# Mutating a minibinder against a cupin domain-containing protein

The target is a cupin domain-containing protein from Amycolatopsis jejuensis.

Target sequence: MATEPGSYDEETLVKAKRAQHIRKADRDSLWFLGDNVQIIFDASHTEGKLLLAWQQMAPGATPPLHEHAVEDEMFFVLEGSITYWSVGREFTAGPGDAVLLPVGVPHTLQADPEAGVTYLLLTSPTGFENFLREVSEPAEYDGPKRGWQMDEETARKLTAAAEKAQINIIAPPGVRP

Starting binder: MSYAEKLVNKVKTKMAGEPPEGMSPEKAFEIIEKAFENVEKRLEELGEPELLEEIKKARERAERAFRRFKEYEKRVLGR

Modelled complex:
């Protein structure tokens, strides 16, 4: 028995899903609140199923206490360490560790104050990349933005973008559950 | 940027801004609620209905986020 190639048309073959390869140099590299976030796969790659990014946080960087109403959020630590706080839980993840923060779980976190942290970030579904792109600027080099500081305009953008992304900000950075 | 718009930005900055060391979520929320109340009063005095509506919606979102947090906390800690 032979599969007949003539039963395919060119248009059907063009619409077939294909393996995708993103080179490191072709990542969408952003400075997000001073961190370097490099988006690898977004909605256009995975049909909305999974976001994959590489992220390096500056030493001691910490976001607001928050929860995602839409996405499960996953971390796979590559280098350095990161401490998480959720209600009733505090733990530190190092290289090779994975962390899952399910939808609706309030949390905050802090990169190691000396080494910082590098991790793969995954979310399911996608959508979080819209938030990242709205509040970020294109990165001009690998790694956290030197000298970055929060300012009033960035804080305003963050709050507005979080609303659109259904990210519930509970308390400012440094406040722990 | 107008004075009224600066008032709105200051409240939004408090929600995303400087980390207060050692502050509880309850105290942080109390401070943020007071800031909303003050800005709402000022926007009413200035006759800024669009900005007032924006601030009221932002306040509702902050209150909901805090309620969701307290509900989650109660479920996990039994408080």
């Amino acid at each position: 028995m032979a599969t007949e190639p003539g039963s395919y048309d060119e248009e059907t073959l063009v619409k077939a899903k294909r393996a995708q390869h993103i080179r490191k140099a072709d990542r969408d590299s952003l400075w997000f609140l001073g961190d370097n976030v490099q988006i690898i796969f977004d909605a256009s790659h995975t049909e909305g199923k999974l976001l994959l990014a590489w992220q390096q946080m500056a030493p001691g960087a910490t976001p607001p206490l928050h929860e995602h109403a839409v996405e499960d959020e996953m971390f796979f630590v590559l280098e350095g360490s990161i401490t998480y706080w959720s209600v009733g839980r505090e733990f530190t993840a190092g290289p090779g560790d994975a962390v899952l923060l399910p939808v609706g779980v309030p949390h905050t976190l802090q990169a190691d104050p000396e080494a910082g942290v590098t991790y793969l970030l995954l979310t399911s579904p996608t959508g979080f990349e819209n938030f990242l792109r709205e509040v970020s600027e294109p990165a001009e080099y690998d790694g956290p933005k030197r000298g970055w500081q929060m300012d009033e305009e960035t804080a305003r953008k963050l709050t507005a973008a979080a609303e659109k992304a259904q990210i519930n900000i509970i308390a400012p950075p440094g406040v722990r559950p | 940027m107008s004075y009224a718009e600066k008032l709105v930005n200051k409240v939004k900055t408090k929600m995303a801004g400087e980390p207060p060391e050692g502050m509880s979520p309850e105290k942080a929320f109390e401070i943020i609620e007071k800031a909303f109340e003050n800005v709402e009063k000022r926007l009413e005095e200035l006759g800024e209905p669009e900005l007032l509506e924006e601030i009221k919606k932002a306040r509702e979102r902050a209150e909901r986020a805090f309620r969701r947090f307290k509900e989650y906390e109660k479920r996990v800690l039994g408080r």

Nothing here comes from an experiment: the structures and the effects on binding are all a model's predictions.

## Helix 1 and the following loop

Do M to L at position 15, A to V at 16 and P to R at 19 leave predicted binding increased, decreased or unchanged? Greatly increased, and this mutant becomes the running best. In binder helix 1, L15 rests against target I169 and A171, which methionine only grazes, and V16 reaches beyond target A155 to L158. In the loop, R19 gains a backbone hydrogen bond to target P173. Closer nonpolar packing probably helps, though no single mutation can take the credit.

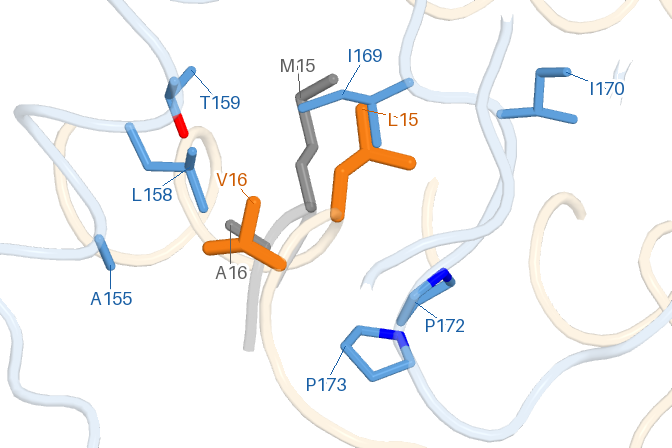
A to V at 16 and M to L at 15, with old side chains gray, new ones orange, and target residues, including A155, L158 and I169, blue. The close-ups each come from a single predicted structure, whose polar contacts are dashed; the text follows the consensus of the predictions, so the two can differ.

Where do L to F at position 15, F to W at 69 and Y to W at 72 belong: stronger binder, weaker binder or no change? A much weaker binder is predicted. Binder F15 loses target A171. In helix 3, W69 trades target L65 and P177 for V87, while W72 keeps the tyrosine's partners. The larger side chains may fit these surfaces poorly.

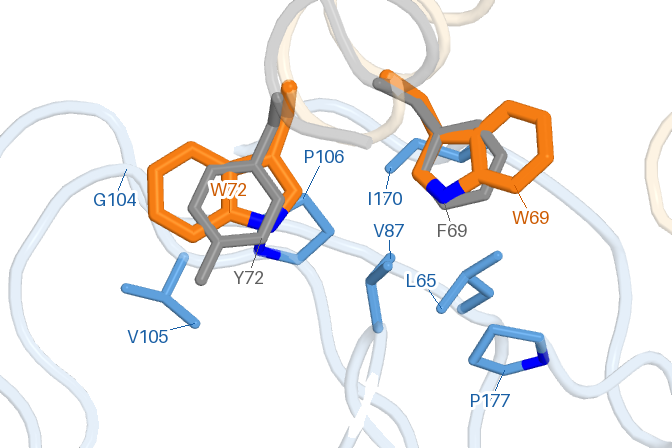
F to W at 69 and Y to W at 72, near target V87, P106 and I170.

## Charged contacts and their nonpolar neighbors

Are M to F at position 23, A to L at 65 and R to Q at 68 harmful or helpful to the modelled complex? Very harmful. In the running best, binder M23 in the loop and A65 in helix 3 only brush the target, while R68 forms a salt bridge with target E67. Glutamine cannot supply that charge, but the mutant cannot be placed reliably, so the cause is uncertain.

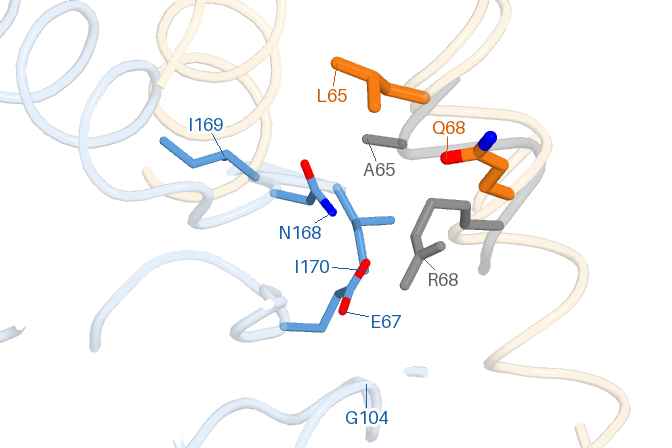
A to L at 65 and R to Q at 68, overlaid on the earlier pose near target E67, N168 and I170.

Does expected binding rise, fall or hold with L to E at position 15, P to K at 25 and R to S at 61? It falls sharply, and no dependable pose emerges. Charges replace binder L15, beside target I169, and P25 of helix 2, against target L65, V175 and R176. Serine also cannot keep R61's salt bridge to target E163. Charge on nonpolar surfaces is a plausible cost.

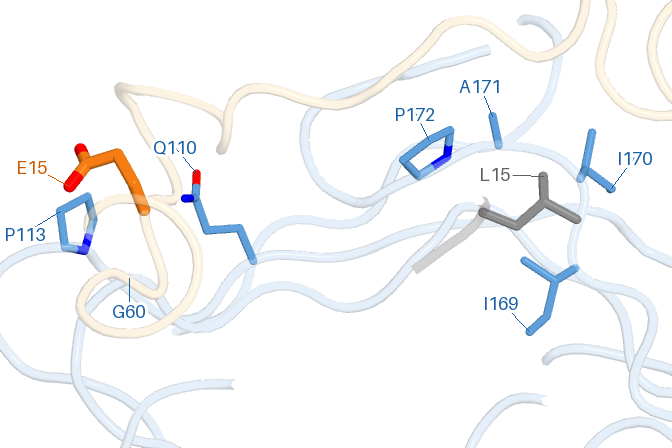
L to E at 15, overlaid on the earlier pose near target I169 and A171.

Do L to S at position 15, Y to H at 72 and L to Q at 77 make a stronger binder, a weaker one or neither? A far weaker one, by prediction, with its placement unresolved. In the running best, L15 covers target I169, Y72 lies across target V87, V105 and P106, and L77 also meets V87. More polar replacements presumably suit these greasy patches less well.

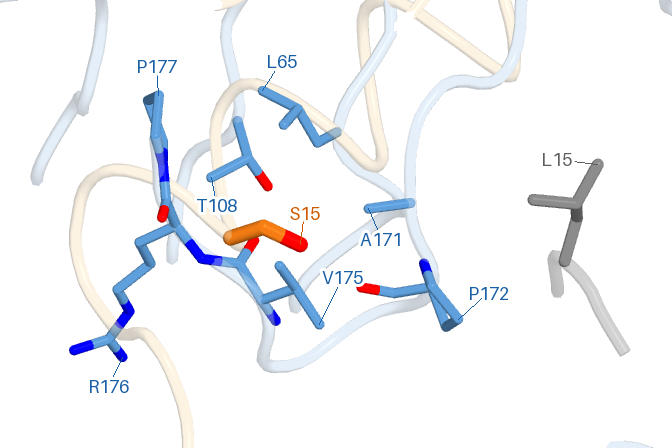
L to S at 15, overlaid on the earlier pose with target A171, P172 and V175.

Do K to E at position 14, E to G at 18 and R to A at 68 help or harm the predicted complex? They harm it badly, leaving no trustworthy arrangement. Binder K14 and E18 hardly reach the target beforehand, so losing R68's pairing with target E67 is a natural suspect. Glycine might also loosen the loop.

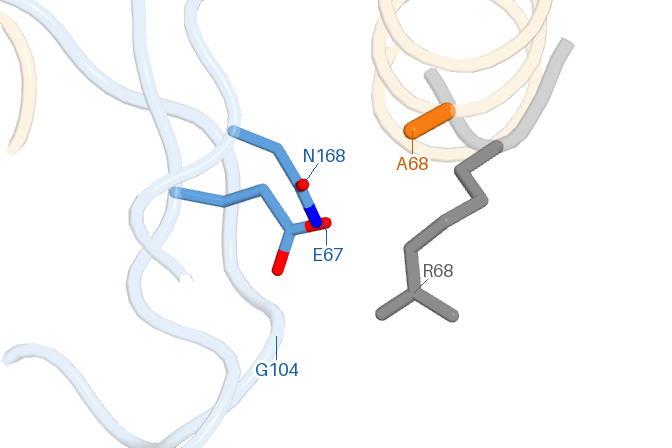
R to A at 68, overlaid on the earlier pose near target E67, G104 and N168.

Is computed binding increased, decreased or unchanged by L to N at position 15, R to Q at 19 and R to Y at 68? Greatly decreased. The new contacts cannot be read with confidence. Binder R19's packing against target P172 and V175 may suffer, asparagine offers target I169 less nonpolar surface than leucine, and tyrosine has no positive charge for target E67.

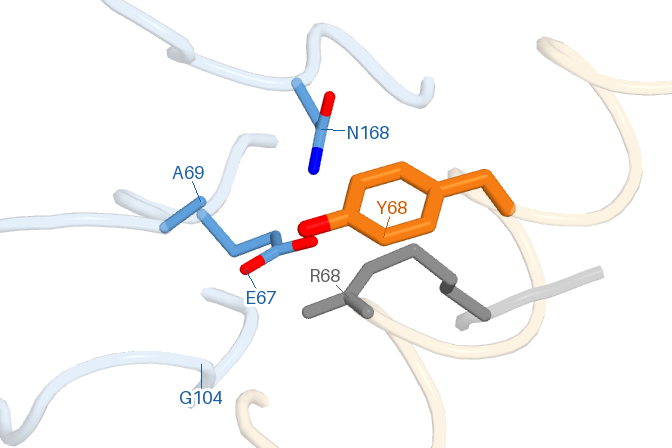
R to Y at 68, overlaid on the earlier pose near target E67 and N168.

## The target's proline-rich loop and nearby helix

Which bin fits P to F at position 20, E to D at 37 and F to Y at 69: stronger, weaker or no change? Stronger predicted binding, and this mutant becomes the running best. Where binder P20 merely skims target G174, F20 lies against target P172 and V175 and makes a backbone hydrogen bond to P173. Binder D37, like the glutamate before it, has no lasting contact, and Y69 keeps target P106, I170 and P177 but loses L65. The loop contacts seem the likeliest benefit, although F20 is not tested alone.

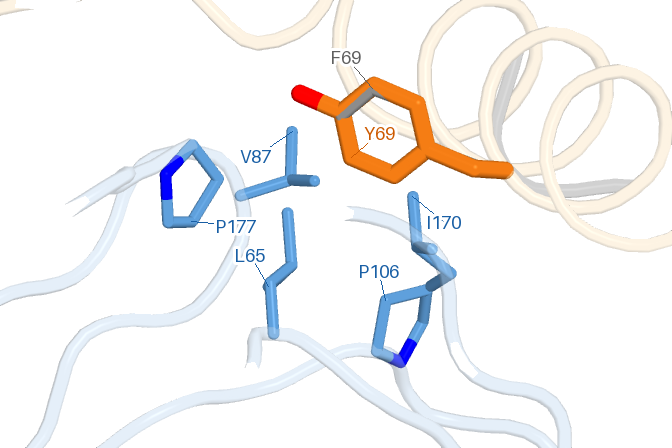
F to Y at 69, near target L65, P106, I170 and P177.

Are V to E at position 16, E to A at 18 and E to A at 54 helpful or harmful? Very harmful to predicted binding. Binder V16 nestles among target A155, L158, T159 and I169, whereas E16 only hydrogen bonds to T159. Position 18 stays peripheral, A54 in helix 3 gives up a salt bridge to target R156, and the binder shifts. A charge probably sits badly in the valine's largely nonpolar niche.

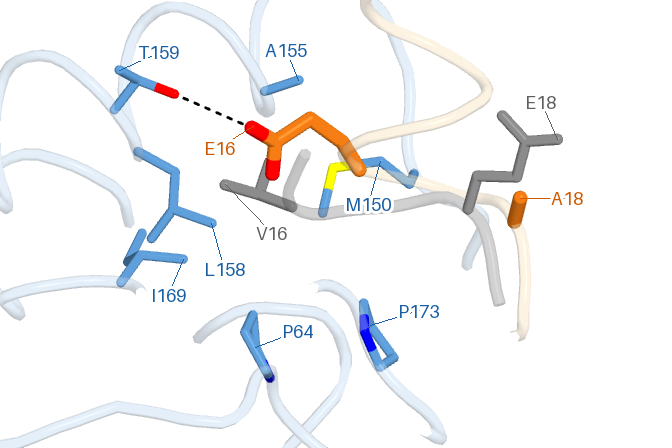
V to E at 16 and E to A at 18, near target A155, L158, T159 and P173.

With V to T at position 16, Y to N at 72 and L to K at 77, does modelled binding increase, decrease or stay level? It decreases. Binder T16 hydrogen bonds to target T159 and the A155 backbone but loses I169. Binder N72 retains only target P106, and K77 nearly lets go of target V87. The new hydrogen bonds apparently do not repay the lost packing.

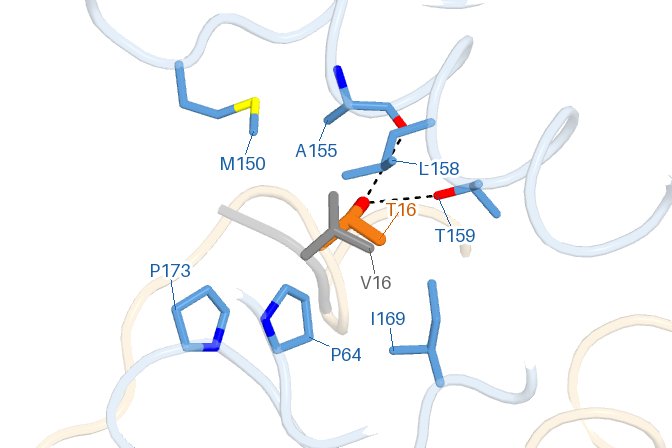
V to T at 16, near target A155, L158, T159 and I169.

Should K to P at position 14, F to T at 66 and E to Y at 73 be sorted as stronger, weaker or no change? Much weaker in predicted binding. Binder P14 now rests on target P172, T66 loses a faint touch on target I170, and Y73 still meets target V87. The binder moves, and its N9 parts from target E152 and R156. Proline may distort helix 1, and losing F66 may unsettle the fold.

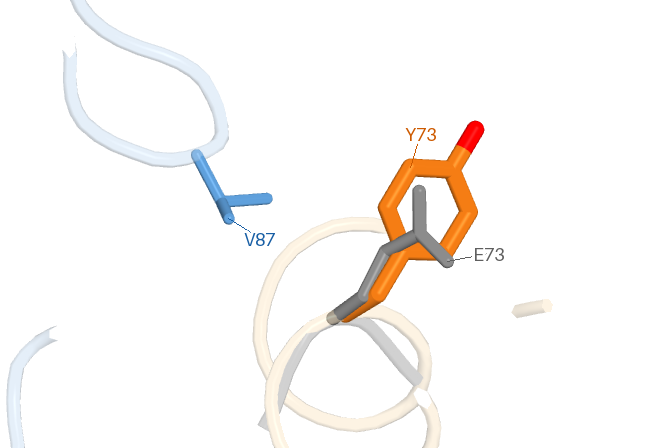
E to Y at 73, beside target V87.

## Around target T159, E163 and P173

Do K to R at position 12, P to V at 25 and R to N at 61 harm or help the complex? Neither; the prediction is roughly neutral, so the running best stays. Binder R12 adds a hydrogen bond to target T159, and V25 keeps target L65 and V175 but not R176. Binder N61 hydrogen bonds to target E163 while binder K57 takes over the salt bridge. Target R156 loses its bonds to binder N9 and E54. Gains and losses seem to cancel.

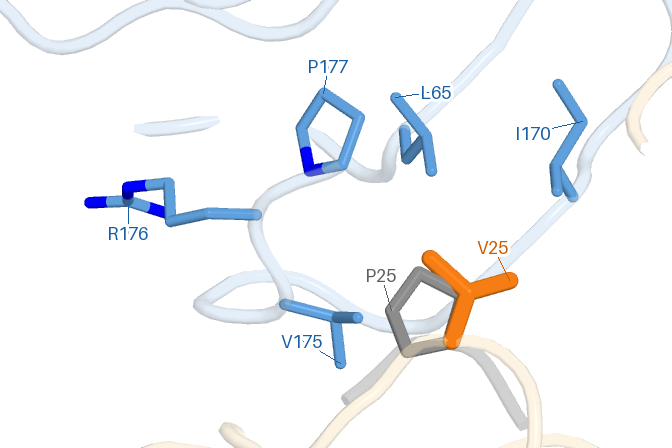
P to V at 25, near target L65, V175 and R176.

Do G to S at position 17, R to F at 19 and E to Y at 73 raise, lower or preserve expected binding? They lower it greatly, and the pose becomes uncertain. Phenylalanine lacks the donors arginine can offer for binder R19's hydrogen bond to the target G60 backbone. Binder G17 scarcely meets the target but may help helix 1 turn into the loop. What becomes of position 73's contact with target V87 is unknown.

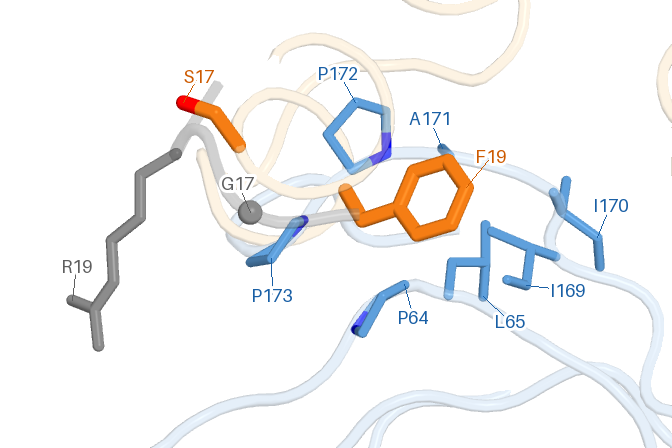
R to F at 19 and G to S at 17, overlaid on the earlier pose near target P172 and P173.

Is the binder stronger, weaker or no different with K to R at position 12, L to A at 15 and R to Y at 61? Weaker, the model predicts. Binder R12 stays near the like charge of target R156 and loses T159. Binder Y61 exchanges its salt bridge for hydrogen bonds to target A162, I167 and N168, while A15 hardly reaches target I169. Since R12 also appears in a neutral mutant and Y61 gains contacts, shortening L15 is the likelier cost.

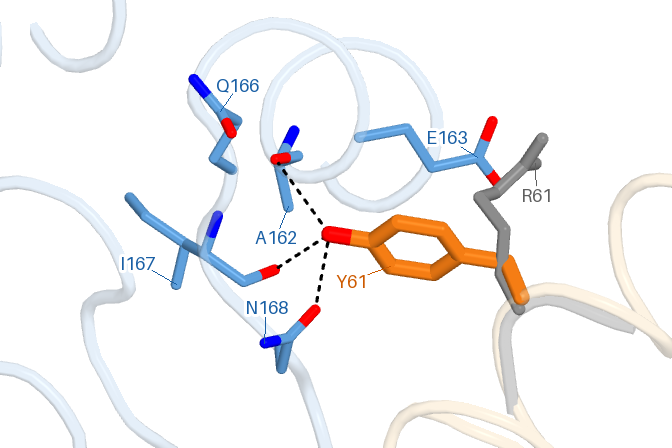
R to Y at 61, near target A162, E163, I167 and N168.

Are R to K at position 19, R to F at 61 and E to Q at 73 harmful or helpful? Neither; computed binding is about the same, and the mutations are not kept. Binder K19 holds target P173 but loses G60, and Q73 eases away from target V87. Binder F61 spreads over target A162, E163, I167 and N168, perhaps offsetting the missing salt bridge.

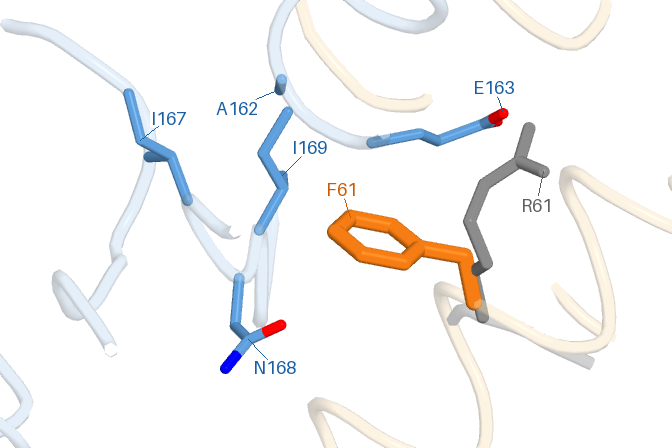
R to F at 61, near target A162, E163, I167 and N168.

## The patch around target P106

Is predicted binding increased, decreased or unchanged by N to S at position 9, Y to F at 69 and Y to L at 72? Greatly decreased, with no reliable structure to inspect. Binder F69 is accommodated in earlier designs, so suspicion falls on the other mutations. Serine may be too short for N9's hydrogen bond to target R156, and leucine may not span target V87, V105 and P106 as Y72 does.

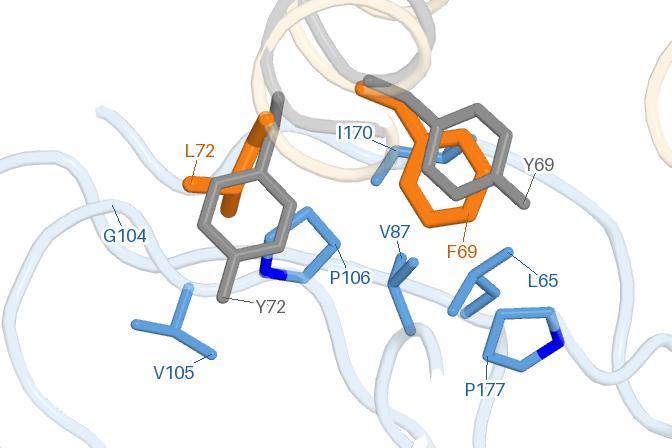
Y to F at 69 and Y to L at 72, overlaid on the earlier pose near target V87, V105 and P106.

## What this target wants

The best design overall carries L15, V16, R19, F20, D37 and Y69. It is predicted to bind far better than the start, through a confidently modelled interface.

Final binder: MSYAEKLVNKVKTKLVGERFEGMSPEKAFEIIEKAFDNVEKRLEELGEPELLEEIKKARERAERAFRRYKEYEKRVLGR

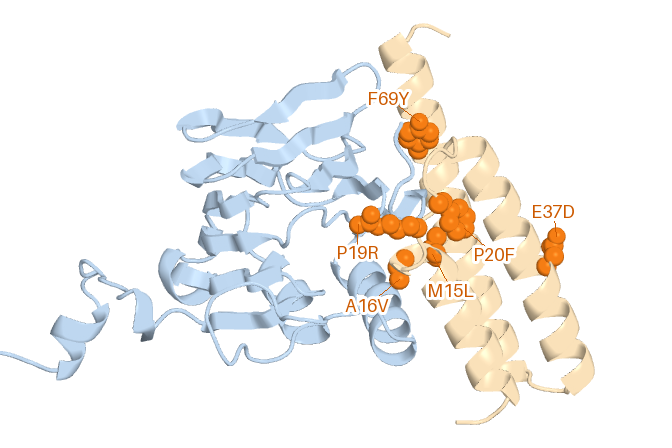
The whole final complex, with the target pale blue, the binder pale orange and side chains that differ from the start as orange spheres.

The predictions favor medium-sized aliphatic side chains at binder positions 15 and 16, against target I169 and the helix bearing A155 and L158. In the binder's loop, they favor a long, positive residue at 19 and phenylalanine at 20, along target P172, P173 and V175. On helix 3, they favor R68 opposite target E67, tyrosine or phenylalanine at 69, tyrosine at 72 over target V87, V105 and P106, and leucine at 77. Binder position 61 appears more forgiving, accepting asparagine or phenylalanine, and 25 accepts valine as well as proline.

Because the mutations come in groups, these preferences are inferences. The predictions argue against small, polar or aromatic residues at binder position 15, polar ones at 16, proline within helix 1, tryptophans at 69 and 72 together, a smaller side chain at 72, and loss of the positive charge at 68.